Designing a minibinder for ribosomal RNA small subunit methyltransferase D

The target is ribosomal RNA small subunit methyltransferase D, a bacterial enzyme that methylates 16S ribosomal RNA. Its binding site here spans a helix rich in arginine and lysine, the neighbouring strands and nearby loops.

Target sequence: MSSVRIISGTLGGRRIKTIKNKNLKPTPEKLREQLFSWIRPELSGARCLDLFAGSGALGFEALSNGASEVVMVEQNPDIYRNLKENRELLGAESAINLLRQSAEDFIRRTNEKKFDFIFFDPPYIKDYVKQLIPKLLTKLAEDNVKIYIETDSHETIQINSEICLINSSSSGKAKGYLYEFIKN

Starting binder, 71 residues: HNPSDEEKEEPKAQGFVEGIMEGVKKGASPPYFNTLKREYPDELTDNEARKIASRVEDEVDKEVDKEEAAQ

All structures and binding outcomes here are computed predictions, and none has been measured in the laboratory. Each round makes one or two swaps in the binder, always starting from the best design so far.

Q: In round 1, what does F33Q/D61I do?

A: It is predicted to destabilize the complex greatly. Beforehand, binder F33 in helix 2 rests against target S94, while binder D61 in helix 3 lies against target Y80 and forms salt bridges with R81 and R100. Isoleucine cannot pair with those arginines, a plausible cost, but the variant cannot be placed reliably and either swap could be responsible.

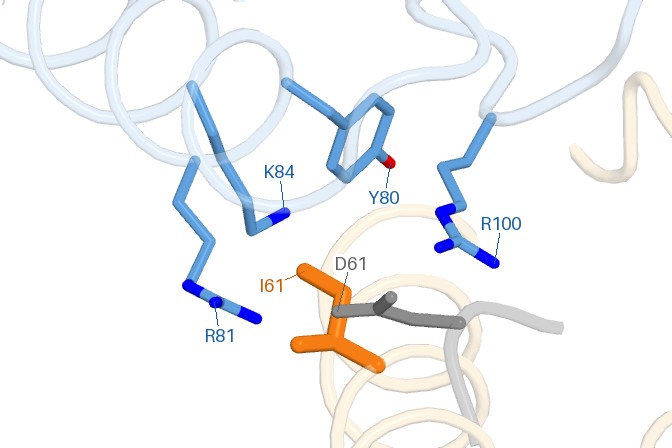
D61I beside target Y80, R81, K84 and R100, with the old side chain gray, the new one orange and target residues blue. These views use one predicted model apiece and draw its polar contacts as dashes; the text counts only contacts that most of the models share.

Q: How does S29L/D61W fare in round 2?

A: It comes out far behind in the prediction, with no dependable binding position. Binder S29, in a loop, only grazes target R109 and T110, so has little to lose. Suspicion falls on trading the charge of D61 for a bulky ring, though neither swap is tested alone.

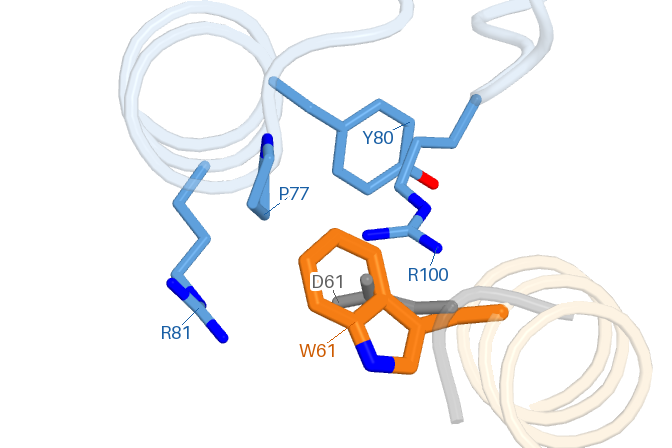
D61W with target P77, Y80, R81 and R100.

Q: Round 3 tries R38L/S54F. What happens?

A: The prediction is about level, and the swaps are dropped. In helix 2, leucine removes both a salt bridge to target E69 and a likely repulsion from target R47. In helix 3, F54 leans on target R87 and E93. The binder shifts, gaining some contacts and losing another, and these changes may cancel.

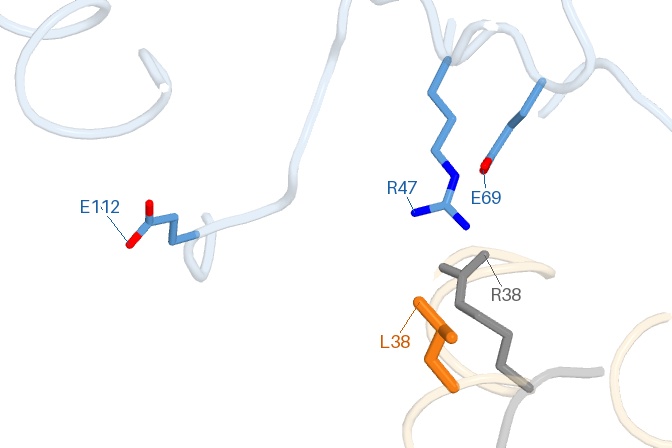
R38L with target R47, E69 and E112.

Q: What comes of D65L/E68D in round 4?

A: By the model, this variant is far less likely to bind. Near the end of binder helix 3, D65 pairs with target R81 and R100, and E68 with R100. One swap removes a charge and the other shortens an acid's reach, which may explain why the binder's placement becomes uncertain.

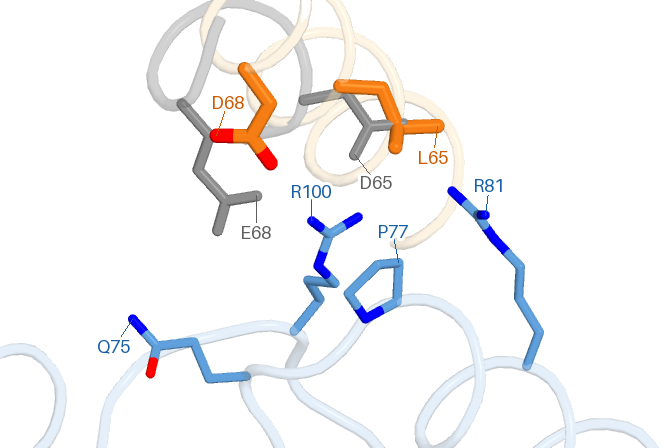
D65L/E68D laid onto the earlier design's pose, with target Q75, P77, R81 and R100.

Q: And E57K/D65P, in round 5?

A: It falls far behind in the prediction and finds no convincing fit. Binder E57 forms salt bridges with target K84 and R87, which would be expected to repel a lysine. Proline removes the D65 charge and may also distort helix 3.

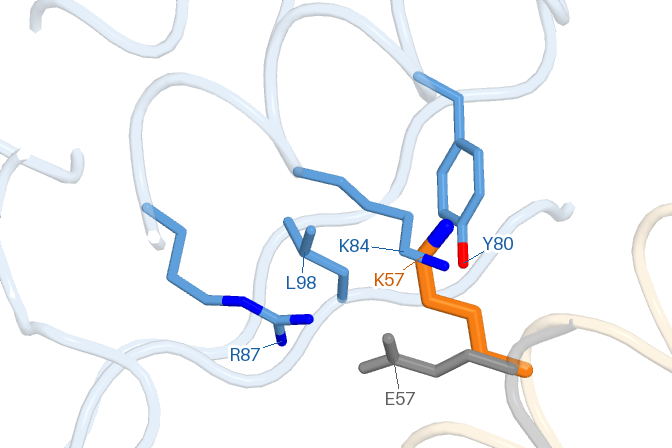
E57K laid onto the earlier design's pose, with target Y80, K84, R87 and L98.

Q: Round 6 makes the single swap R38E. What is its effect?

A: Predicted stability is essentially unchanged. Binder R38 sits between an attractive target E69 and a repulsive target R47, whereas glutamate makes no lasting contact. Together with round 3, this suggests that position 38 contributes little overall.

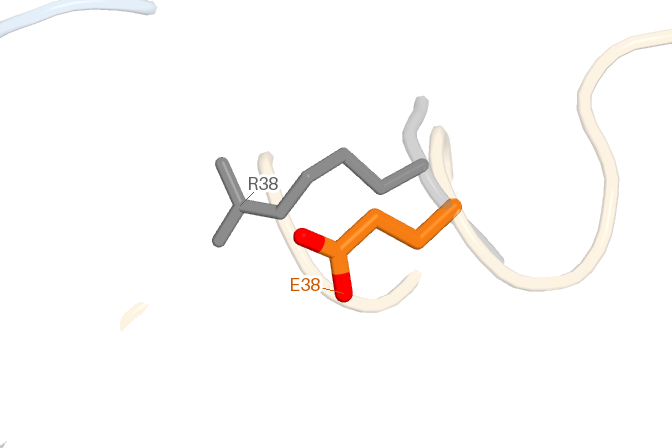
R38E, with the old binder laid onto the new pose and no target residue close enough to draw.

Q: Where does S29D/D61T land in round 7?

A: It comes out behind in the prediction, though by less than the earlier D61 variants. Threonine also lacks the charge to pair with target R81 and R100. An aspartate near target R109 might soften the loss, but the modelled arrangement is too uncertain to tell.

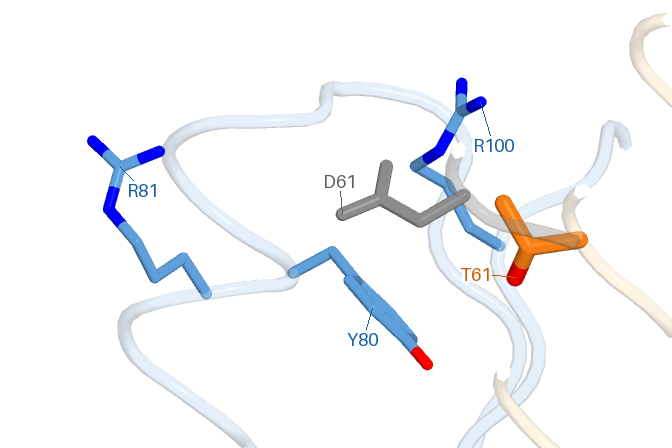
D61T with target Y80, R81 and R100.

Q: What does Y32R/E68W bring in round 8?

A: A large destabilization is predicted, leaving no reliable picture of the complex. Binder Y32, in the loop, covers target V71, N97 and L99 and hydrogen-bonds to E112. Arginine may suit that partly nonpolar patch poorly, while tryptophan gives up the salt bridge to target R100. The starting binder remains the best design so far.

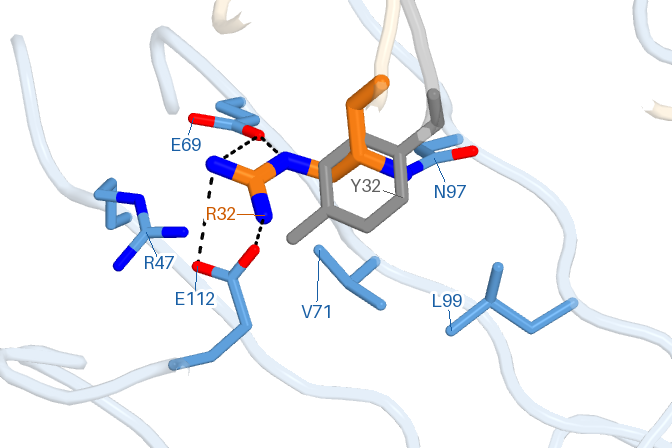
Y32R with target R47, E69, V71, N97, L99 and E112.

Q: Round 9 tries N34H/S54L. How does it compare?

A: It comes out ahead in the prediction, and both swaps are carried forward. In helix 2, histidine keeps the asparagine's hydrogen bond to target E69 and adds contact with target R47. Binder S54 only brushes target K84, whereas leucine settles against target E93. Binder E57 also gains a hydrogen bond to target N97. The larger side chains may fill the interface better, though their shares cannot be separated.

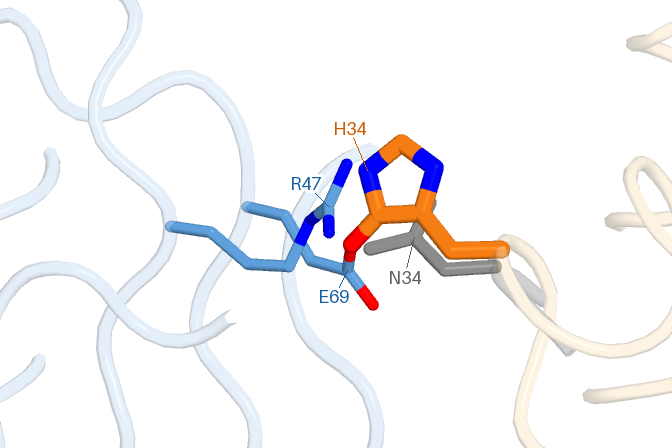
N34H, with the old binder laid onto the new pose, beside target R47 and E69.

Q: What does S29Q do in round 10?

A: It is predicted to stabilize the complex greatly and joins the best design so far. Serine by now rests on target R109. Glutamine keeps that contact, adds target F106 and T110, and hydrogen-bonds to target Q101, probably because its amide reaches farther. Elsewhere, binder Y32 gains a hydrogen bond to target E112, while binder L54 loses touch with target E93.

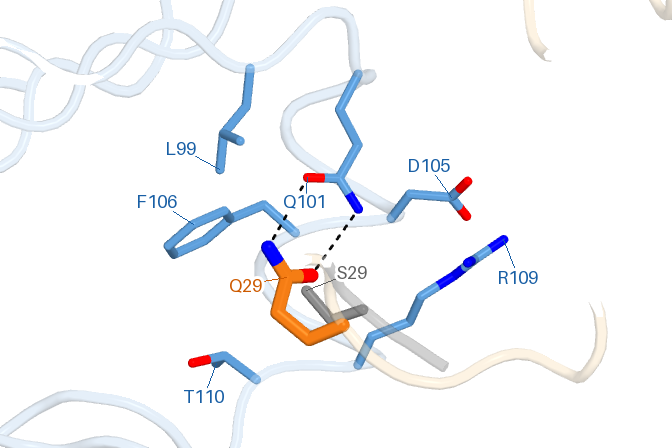
S29Q with target L99, Q101, D105, F106, R109 and T110.

Q: How does P30I/Y32T fare in round 11?

A: The model makes it more likely to bind, so both loop swaps are kept. Proline scarcely reaches target L99 and Q101, while isoleucine lies against both. Threonine gives up the tyrosine's contacts with target F106, E112 and F115, but retains V71 and N97 and hydrogen-bonds to R47. Binder V24 and A28 gain backbone hydrogen bonds to target R109, suggesting that the loop seats better as a whole.

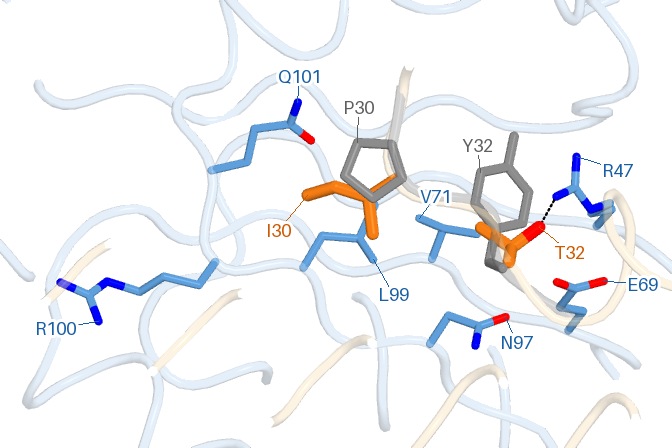
P30I/Y32T with target R47, E69, V71, N97, L99, R100 and Q101.

Q: Round 12 reverses a charge with E68R. What follows?

A: The prediction hardly moves, and E68 stays. A salt bridge to target R100 gives way to two neighbouring positive charges. The contacts do not explain this tolerance, though the helix end may be mobile enough to absorb the change.

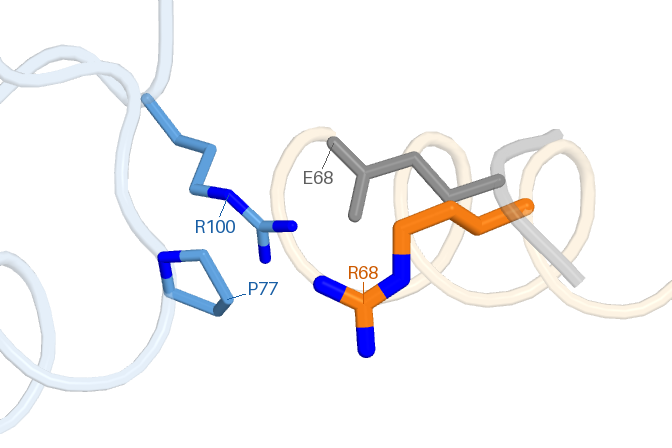
E68R with target P77 and R100.

Q: What about A28F, in round 13?

A: By the model it is about as likely to bind, and it is not kept. The alanine's backbone hydrogen bond to target R109 disappears, and the phenylalanine only skims that residue. The added bulk seems to find little to engage at this loop position.

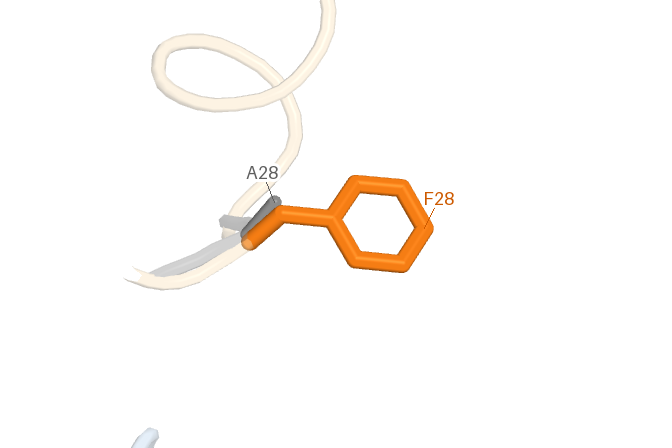
A28F, with no target residue near enough to draw.

Q: Round 14 tries T35K/D58Y. What is the result?

A: It comes out far behind in the prediction. In helix 2, lysine turns a glancing contact with target E112 into a hydrogen bond to target N111. In helix 3, tyrosine loses the salt bridge to target K84 and finds no steady partner, while binder E57 loses its packing against target N97. The missing acid is the likelier cause, although T35K may contribute.

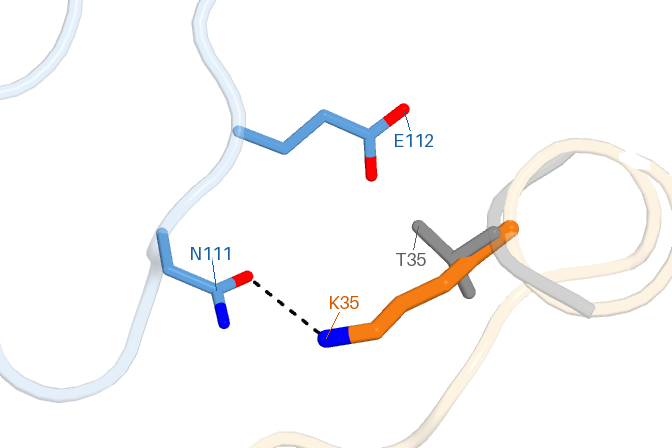
T35K with target N111 and E112.

Q: What does Q29N/D65N do in round 15?

A: It roughly ties in the prediction and is not adopted. Binder Q29, by now resting only on target R109, gives way to a shorter amide that hydrogen-bonds to target N111. Binder N65 replaces salt bridges to target R81 and R100 with a hydrogen bond to R100, and binder D61 also loses its bridge to R81. The new hydrogen bonds may compensate, so position 65 need not always be charged.

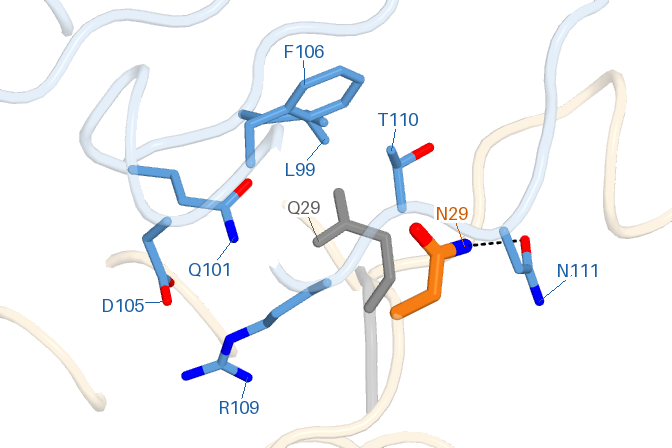
Q29N with target L99, Q101, D105, F106, R109, T110 and N111.

The best design overall carries S29Q/P30I/Y32T/N34H/S54L. It comes out far ahead of the start in the prediction, with a confidently modelled interface.

Final sequence: HNPSDEEKEEPKAQGFVEGIMEGVKKGAQIPTFHTLKREYPDELTDNEARKIALRVEDEVDKEVDKEEAAQ

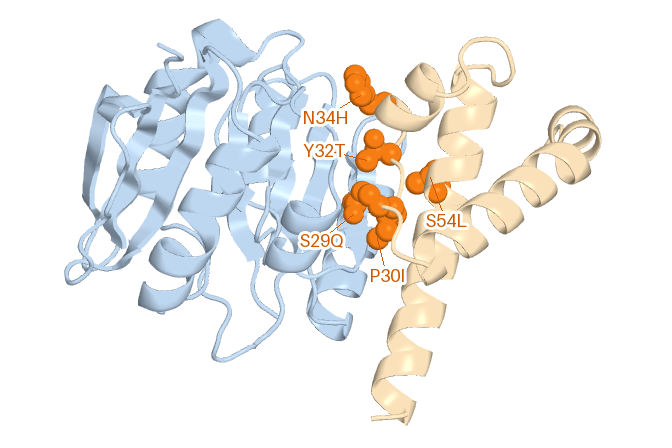
The final complex, with the target pale blue, the binder pale orange and side chains that differ from the start as orange spheres.

Against this target, the predictions favor an acidic face on binder helix 3, with E57, D58 and D61 meeting target R87, K84, R81 and R100. Every variant that replaces one of these acids falls behind, although each carries a second swap. Binder position 65 appears to suit a polar partner for target R100, either aspartate or asparagine.

In the binder loop, the predictions favor glutamine at 29, the clearest individual gain, near target R109. They also favor isoleucine at 30 together with threonine at 32, over target L99, Q101, V71 and N97. Outside the loop, histidine at 34 and leucine at 54 help as a pair, lying against target R47 and E93.

Binder positions 28, 38 and 68 tolerate the single swaps tried, without gain. The predictions argue against nonpolar or positive side chains in the middle of the acidic face, against proline in that helix and, more tentatively, against arginine at 32.